# A helical minibinder on a putative aldolase from Tindallia

An isoleucine on a loop near the start of the target chain lay at one end of this site, ringed by side chains from the binder. The target was a putative 4-hydroxy-4-methyl-2-oxoglutarate aldolase from Tindallia, possibly just one domain of it, and the binder was an 84-residue design with three helices.

Target sequence: MSKDRIGYRVRTKINRLDQNTIEKIKQYDTTLLADGAGSRIALSSDLKPVIQEKSIVGPAITLKLTLGDSLLVSKAIDIAQAGDIIVIDAFGTDMNAVWGDLKSLIAKQKNIEGIIIDGSIRDVSACREIGVQIYCKNIVCSSSTKNSPGEINIPIVCGGMNVHPGDIVVGDENGVVILPADDVDKILENAKKKQEMVEKIRQEIIKGKYISDNISEKMKQLGYEDESV

Starting binder: RPSRRQYYRLSREYARLSNRFWYALSEYILKKNELLQNGSRRSLREYERAERNYRRALAPYDDFYYGGGYELYKQLRRYFRYWR

This is the structural model for those sequences.
């Protein structure tokens, strides 16, 4: 084990899921993936997309910043590869932006799939025009310092979840979910079953069945009495 | 047999240790810079306090990472995502 200085660790390699599996994940929205996981995998709803109706899927490059600083952001972009999603824990700061239009321009040129920021951005109109999707907590006008340490590709806390480098990030208009690579096949299997069940229920609703028998049974189990008589 | 309760405890412990450490490091850097710009007795005391807080936050975070807690947390994380 390398004797790395905690707070200063930078790793340049991550395990990336193959593109065929990425394409399979794209067949499901974040709601089906969340249902398929059977556990909490969604980031906080405080993280809002900058671009409407743009979905992203890719492996996480994780970045931890010190409060009010963004020195390592450019290094994380340099380490990231086409299709990667950079996930940034910036303390959820609402005082200092850690991302702006020039960083979006570099990310665009490198075909970075998207950016998730537990913190603030600026230059929001230019970022939308450039077209790299960003989920962020706040928009502020003030920038950050560039003189403090951070860590790249060490597990972080973002949006209330522990995010590991190489985790699969999926974002759409419903939010952001994190899939550990080891779990993807199982999540996809369950998401397919859920999708099929949802389609069956949709057809029942079209035919006029608006409440499932499961609801009535659960109400009885909770002690609701039938007073319609 | 892995425990879902143990996973959640370690997951929260990791997040708590990480947050405490990063906050203390950020404060320490801030107070160091203030001392370099303003060498008052007050700024020196604040720097020394921030340094102590940083060292106190570092030790348990370092121990979690290199003392086996992190490896156990990773094992349970992989297991528990699809466990009932």
């Amino acid at each position: 084990m390398s004797k790395d200085r905690i707070g200063y660790r930078v790793r340049t390699k991550i395990n990336r899921l193959d593109q065929n599996t990425i394409e399979k994940i794209k067949q499901y929205d974040t709601t089906l993936l969340a249902d398929g996981a059977g556990s909490r995998i969604a980031l906080s709803s405080d993280l809002k997309p900058v671009i409407q109706e743009k979905s992203i899927v890719g492996p996480a490059i994780t970045l931890k910043l010190t409060l009010g600083d963004s020195l390592l952001v450019s290094k994380a972009i340099d380490i990231a590869q086409a299709g990667d999603i950079i996930v940034i824990d910036a303390f959820g700061t609402d005082m200092n932006a850690v991302w702006g239009d020039l960083k979006s321009l570099i990310a665009k040129q490198k075909n970075i799939e998207g950016i998730i920021i537990d913190g603030s951005i600026r230059d929001v109109s230019a970022c939308r025009e450039i077209g790299v999707q960003i989920y962020c907590k706040n928009i502020v006008c003030s920038s950050s310092t560039k003189n403090s340490p951070g860590e790249i590709n060490i597990p972080i806390v973002c949006g209330g979840m522990n995010v590991h480098p190489g985790d699969i990030v999926v974002g759409d208009e419903n939010g952001v979910v994190i899939l550990p690579a080891d779990d993807v096949d199982k999540i996809l299997e369950n998401a397919k079953k859920k999708q099929e069940m949802v389609e069956k229920i949709r057809q029942e609703i079209i035919k006029g069945k608006y409440i499932s028998d499961n609801i009535s049974e659960k109400m009885k189990q909770l002690g609701y009495e039938d007073e319609s008589v | 047999r892995p425990s879902r309760r143990q996973y959640y405890r370690l997951s929260r412990e990791y997040a708590r240790l990480s947050n405490r450490f990063w906050y203390a490091l950020s404060e320490y850097i801030l107070k160091k810079n203030e001392l370099l710009q303003n060498g008052s007795r007050r700024s020196l005391r604040e720097y020394e306090r921030a340094e102590r807080n940083y060292r106190r936050a570092l030790a348990p975070y370092d121990d979690f990472y290199y003392g086996g807690g992190y490896e156990l947390y990773k094992q349970l994380r992989r297991y528990f995502r699809y466990w009932r």

That isoleucine, the target's Ile6, met the binder's first and second helices. The first helix also ran past the target's Pro155, Phe91 and Pro149, while the third faced His164 and several aspartates. All structures and outcomes here were computed, with each effect judged from a predicted interface and nothing measured in a laboratory. Every mutant was made from the incumbent, the best design up to that point, and compared with it.

## The Pro155 and Ile6 loops

The first mutation took the binder's tyrosine 14 to threonine. The tyrosine had rested on the target's Pro155 and hydrogen-bonded to its backbone. This mutant came out far behind in the prediction. Thr14 made no lasting contact, and hydrogen bonds from the binder's Ser11 and Tyr73 to the target's Asn162 backbone and His164, respectively, also disappeared. Threonine was probably too short to reach the proline and steady the neighboring contacts.

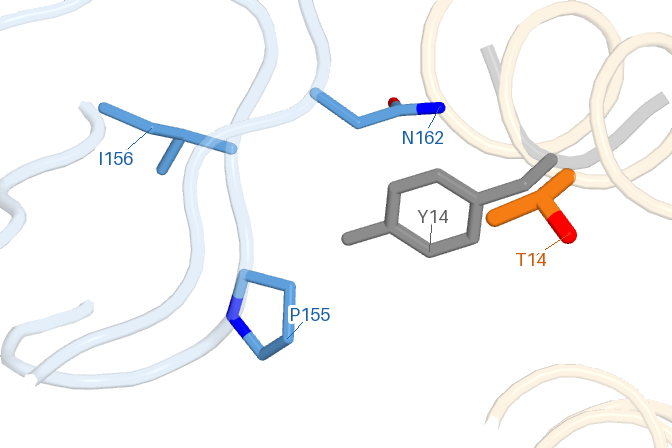
Tyrosine 14 to threonine near the target's Pro155 and Asn162, with the old side chain gray, the new one orange and target residues blue. Only one of the repeated predictions is pictured each time, with dashes for its possible hydrogen bonds; the text follows the consensus of the predictions, so the two can differ.

Phenylalanine 21, which lay against the target's Ile6 and Gly7, was changed to serine. The mutation was predicted to be strongly deleterious, and the binder could not be placed reliably. Glycine leaves the backbone open to a flat ring, a cover that a small polar serine presumably could not supply.

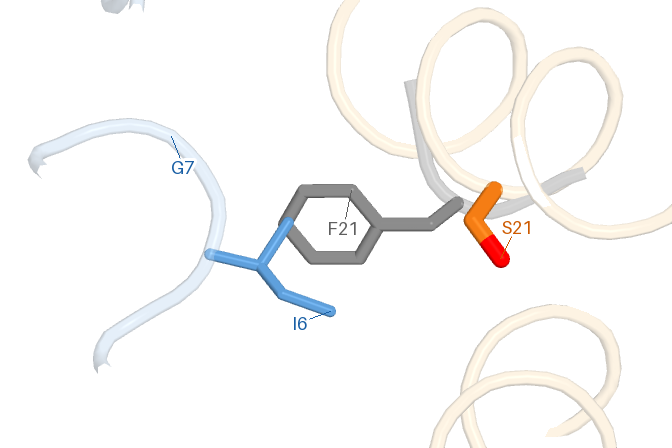
Phenylalanine 21 to serine beside the target's Ile6 and Gly7.

On the second helix, aspartate 62 also touched the target's Ile6. Changing aspartate 62 to methionine put the design behind in the prediction. Methionine still met Ile6, and the binder's Leu25 gained contact with the target's Pro149, so the contacts did not explain the setback.

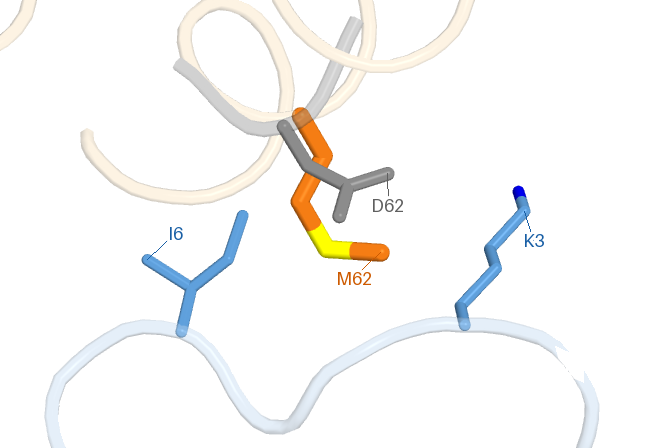
Aspartate 62 to methionine near the target's Lys3 and Ile6.

## The rim at Phe91

The binder's Tyr23 only grazed the target's Phe91, and the mutation of tyrosine 23 to glutamate was predicted to be deleterious. Glutamate grazed the same ring, but the binder's Trp22 and Leu25 both lost contact with the target's Thr66. A charge beside this nonpolar surface may have shifted the helix.

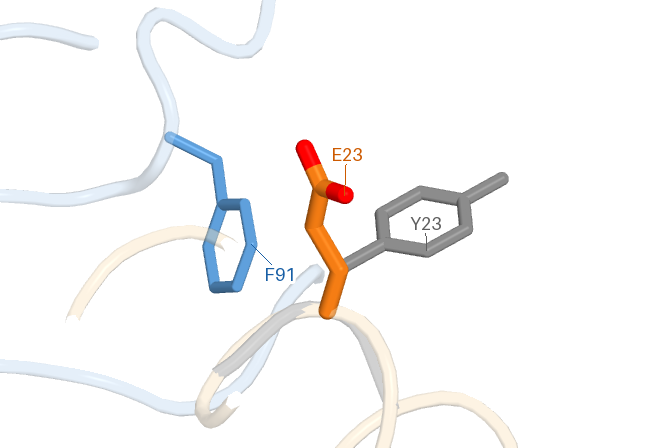
Tyrosine 23 to glutamate next to the target's Phe91.

## Across the helical face

One mutant combined tyrosine 14 to histidine, phenylalanine 21 to tyrosine and tyrosine 66 to glycine. The first of these residues had held the target's Pro155, and the other two had packed around Ile6. It fell far behind in the prediction, with no dependable placement. Both patches may have been disturbed, and glycine tends to loosen helices, but no single mutation could be blamed.

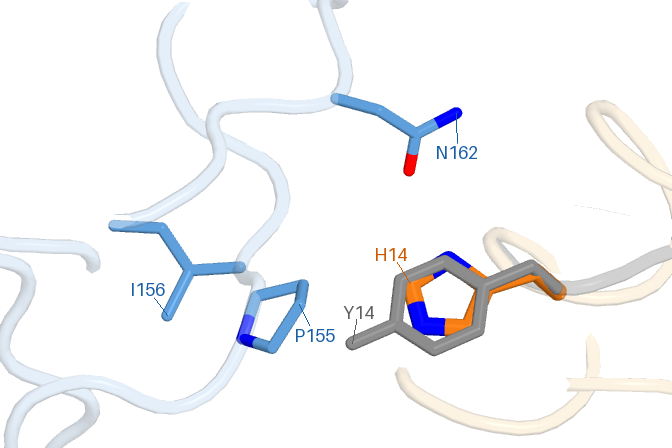
Tyrosine 14 to histidine near the target's Pro155 and Asn162.

Isoleucine 29 to aspartate came with arginine 77 to threonine and arginine 78 to tyrosine. The isoleucine had touched the target's Pro149, while the arginines had formed salt bridges to Asp167 and Asp182, respectively. The combination was predicted to be highly deleterious and left the binding mode uncertain. Removing both positive charges, placing a carboxylate against proline, or the two together could have been responsible.

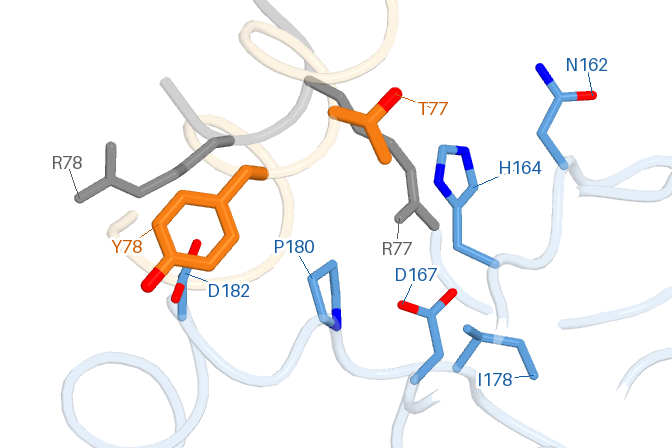
Arginine 77 to threonine and arginine 78 to tyrosine, overlaid on the earlier pose near the target's His164, Asp167 and Asp182.

Another mutant carried tyrosine 14 to serine, asparagine 19 to tyrosine and tryptophan 22 to glutamate. Tyr14 had rested on the target's Pro155, Asn19 had no steady partner, and Trp22 had spread over Gly7, Lys64, Thr66, Phe91, Gly150 and Glu151. The prediction put it far behind and settled on no trustworthy pose. Shortening residue 14 had already been costly alone, and Glu22 may also have been repelled by the target's Glu151.

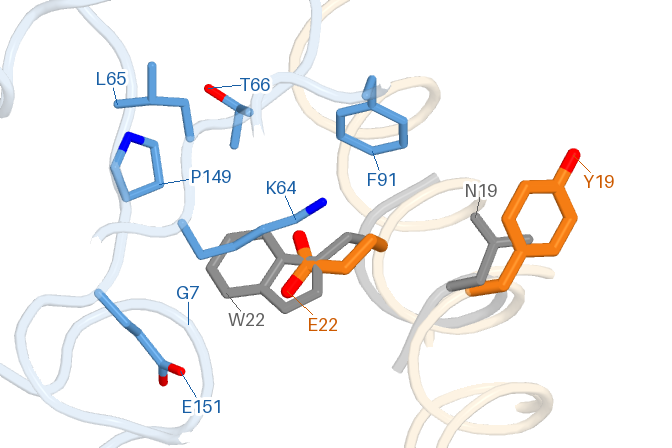
Tryptophan 22 to glutamate and asparagine 19 to tyrosine, overlaid on the earlier pose near the target's Lys64, Phe91 and Glu151.

Serine 11 to arginine was joined by tyrosine 23 to arginine and leucine 72 to aspartate. The serine had hydrogen-bonded to the target's Asn162, the tyrosine had brushed Phe91, and the leucine had no regular target contact. A strongly deleterious effect was predicted, without a credible docking position. Arginine may have crowded Asn162, or aspartate may have unsettled the binder's own fold.

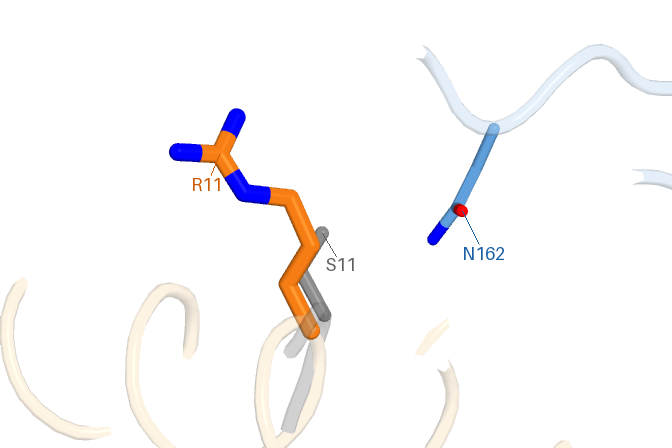
Serine 11 to arginine, overlaid on the earlier pose beside the target's Asn162.

## The Gly7 and Lys64 patch and its surroundings

Tryptophan 22 to phenylalanine altered the ring that stretched from the target's Gly7 to Phe91 and Glu151. This mutant came out ahead in the prediction and became the incumbent. Phe22 kept Gly7, Lys64, Phe91 and Glu151 but gave up Thr66 and Gly150, while the binder's Tyr61 gained a hydrogen bond to the target's Arg9. The smaller ring may have let the binder seat more comfortably, despite touching less.

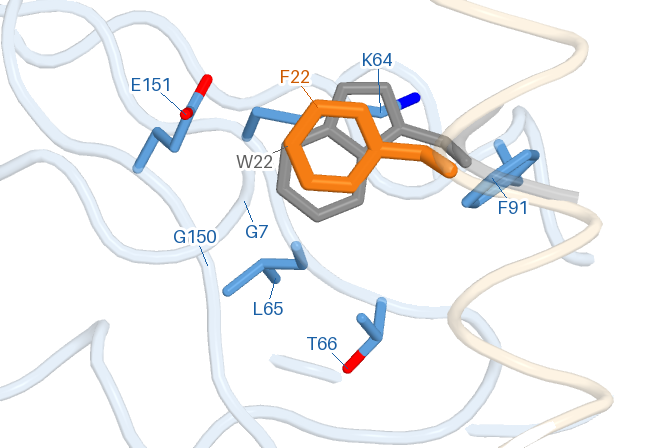
Tryptophan 22 to phenylalanine among the target's Gly7, Lys64, Phe91 and Glu151.

Lysine 31 to arginine, at a position with no steady target contact, was predicted to be neutral. Arginine found no partner either, as might be expected of a like-for-like swap away from the interface. The binder's Arg77 lost its hydrogen bond to the target's Asn162 backbone and Arg78 its packing on Asp182, without evident cost. Lysine stayed.

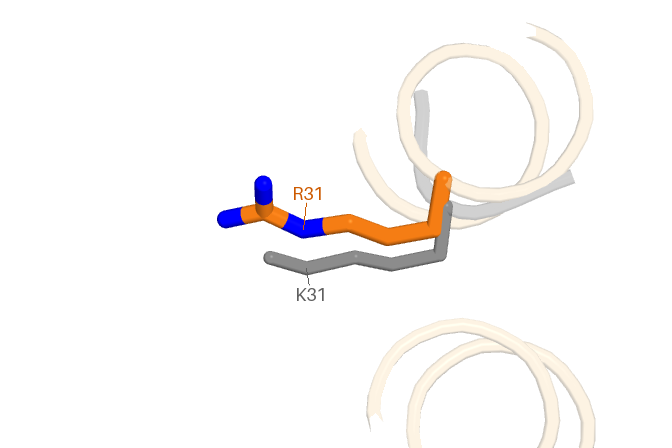
Lysine 31 to arginine, with no target residue close enough to draw.

Proline 2 to arginine, asparagine 19 to arginine and phenylalanine 22 to tryptophan were made together. Pro2 had been clear of the target, Asn19 had skimmed Lys64, Asp89, Phe91 and Val157, and Phe22 had occupied the Gly7 patch. The mutant came out behind in the prediction. Arg2 found no partner and Arg19 only brushed Val157. Trp22 regained its wider footprint while the bond from the binder's Tyr61 to the target's Arg9 vanished, consistent with a preference for phenylalanine, although the arginines may have contributed.

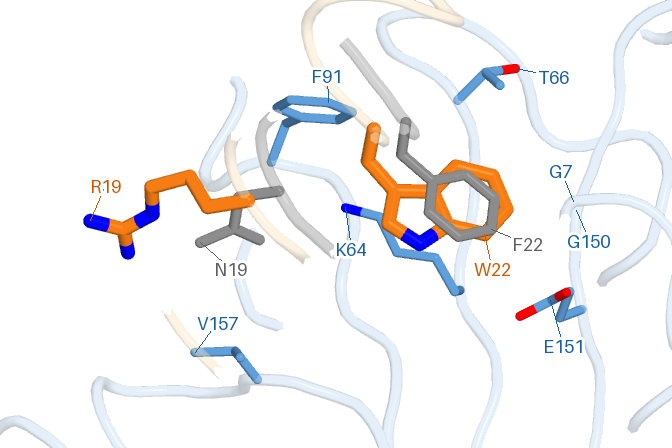
Phenylalanine 22 to tryptophan and asparagine 19 to arginine near the target's Lys64, Phe91 and Val157.

## The edges of the site

A further mutant brought together asparagine 19 to glutamine, isoleucine 29 to phenylalanine and arginine 81 to histidine. In the incumbent, Asn19 lay loosely by the target's Lys64 and Asp89, Ile29 touched Ser148 and Pro149, and Arg81 rested on Pro180. The set was predicted to be beneficial, and all of it passed into the new incumbent.

Gln19, longer by a methylene, hydrogen-bonded to the target's Lys64 and Asp89 and packed against Val157. Phe29 extended its contacts to Tyr8, and His81 kept Pro180 while hydrogen-bonding to Asp183. Elsewhere the binder's Leu25 and Ser26 gained packing, whereas Arg77 lost its bond to the target's Asn162 and Tyr82 its contact with Asp183. Each mutation plausibly helped, but none was tested alone.

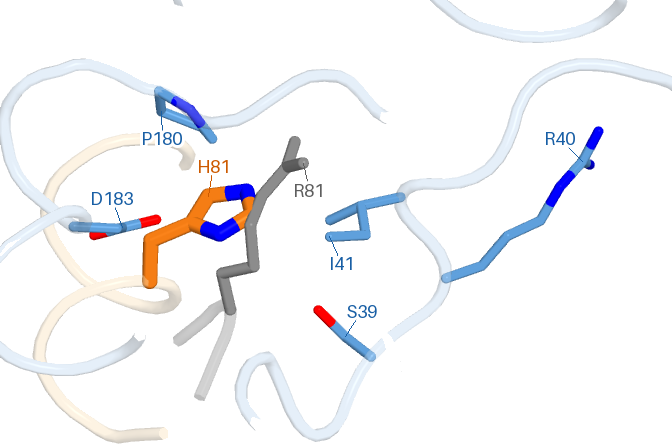
Arginine 81 to histidine near the target's Pro180 and Asp183.

The binder's Tyr23 now packed against the target's Phe91. Changing tyrosine 23 to leucine left the design level in the prediction, and tyrosine was retained. Leucine made the same contact, suggesting, alongside the glutamate result, that nonpolar surface mattered here more than an aromatic ring.

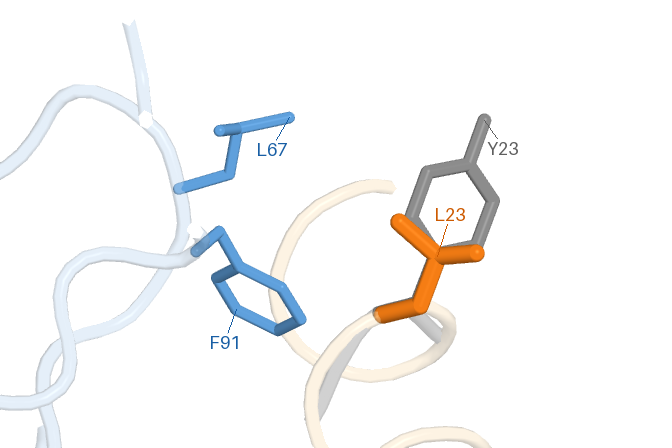
Tyrosine 23 to leucine beside the target's Leu67 and Phe91.

Asparagine 33 to arginine accompanied lysine 74 to methionine and arginine 78 to lysine. Asn33 and Lys74 had lightly touched the target's Asn147 and His164, respectively, and Arg78 had formed a salt bridge with Asp182. The combination was predicted to be neutral and was not kept. Arg33 stayed marginal, Met74 packed on His164, and Lys78 touched Asp182 without the salt bridge. The gain and loss may have canceled, or both may have been minor.

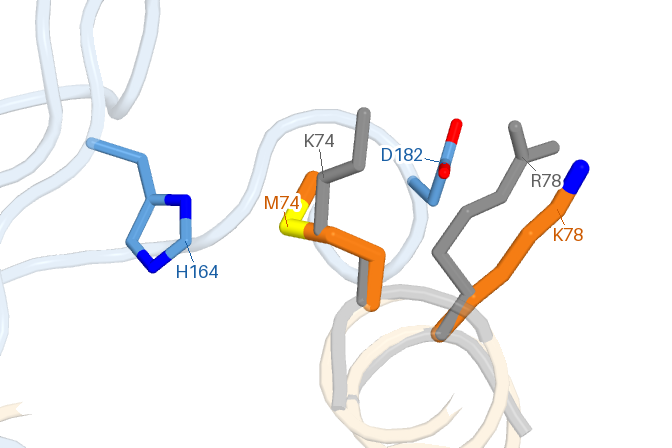
Arginine 78 to lysine and lysine 74 to methionine near the target's Asp182 and His164.

## The Pro149 loop and its neighbors

Tyrosine 14 to lysine, phenylalanine 29 to tyrosine and histidine 81 to phenylalanine replaced residues that had engaged the target's Pro155, Pro149 and Asp183, respectively. This mutant finished far behind in the prediction and could not be positioned with confidence. Losing the Tyr14 ring was a likely contributor, though Phe81 also lacked histidine's ability to hydrogen-bond.

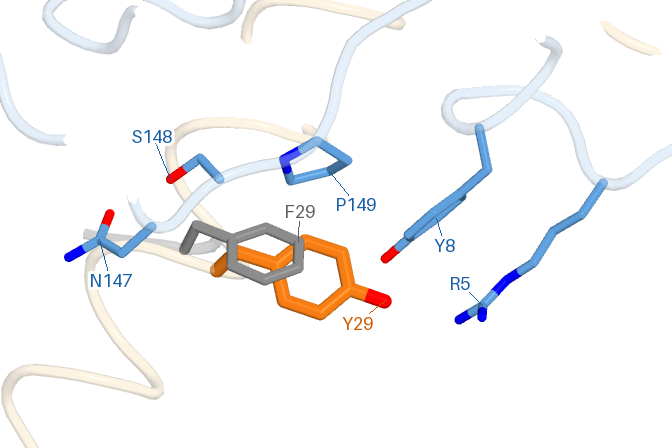
Phenylalanine 29 to tyrosine, overlaid on the earlier pose near the target's Tyr8, Ser148 and Pro149.

Leucine 25 to glutamate was combined with phenylalanine 29 to methionine and tyrosine 70 to aspartate. Leu25 had touched the target's Thr66 and Pro149, Phe29 had covered Tyr8, Ser148 and Pro149, and Tyr70 had leaned on Pro155. The changes were predicted to be severely deleterious, and no reliable pose emerged. Desolvating carboxylates against prolines was probably unfavorable, but the individual effects remained unresolved.

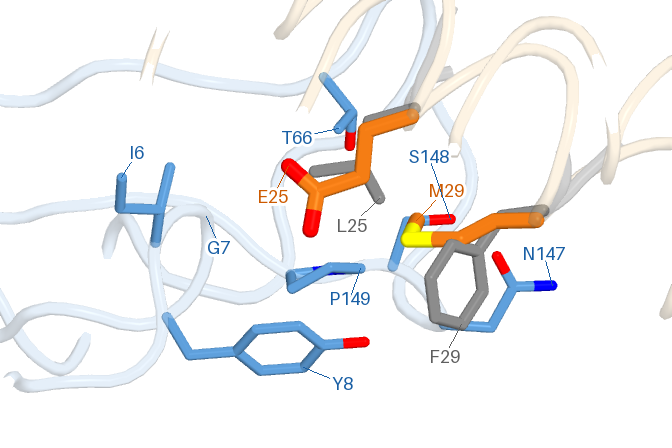
Phenylalanine 29 to methionine and leucine 25 to glutamate, overlaid on the earlier pose near the target's Tyr8, Thr66 and Pro149.

## The whole interface

The best design carried tryptophan 22 to phenylalanine, asparagine 19 to glutamine, isoleucine 29 to phenylalanine and arginine 81 to histidine. It came out far ahead of the start in the prediction, with a confidently modelled interface.

Final binder: RPSRRQYYRLSREYARLSQRFFYALSEYFLKKNELLQNGSRRSLREYERAERNYRRALAPYDDFYYGGGYELYKQLRRYFHYWR

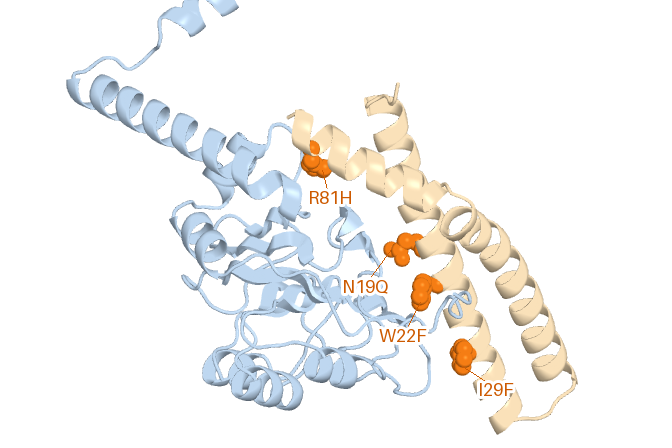
The final complex, with the target pale blue, the binder pale orange and side chains that differ from the start as orange spheres.

The predictions favored aromatic rings along the binder's first helix: tyrosine at 14 for the target's Pro155, phenylalanine at 21 for Ile6 and Gly7, and phenylalanine over tryptophan at 22. Tyrosine or leucine served at 23. With less certainty, because they changed only in groups, they favored nonpolar residues at 25, 29 and 70, glutamine at 19 between the target's Lys64 and Asp89, and arginines at 77 and 78 with histidine at 81 facing its aspartates. They disfavored small polar replacements at 14 and 21, methionine at 62, and acidic side chains against the target's nonpolar patches.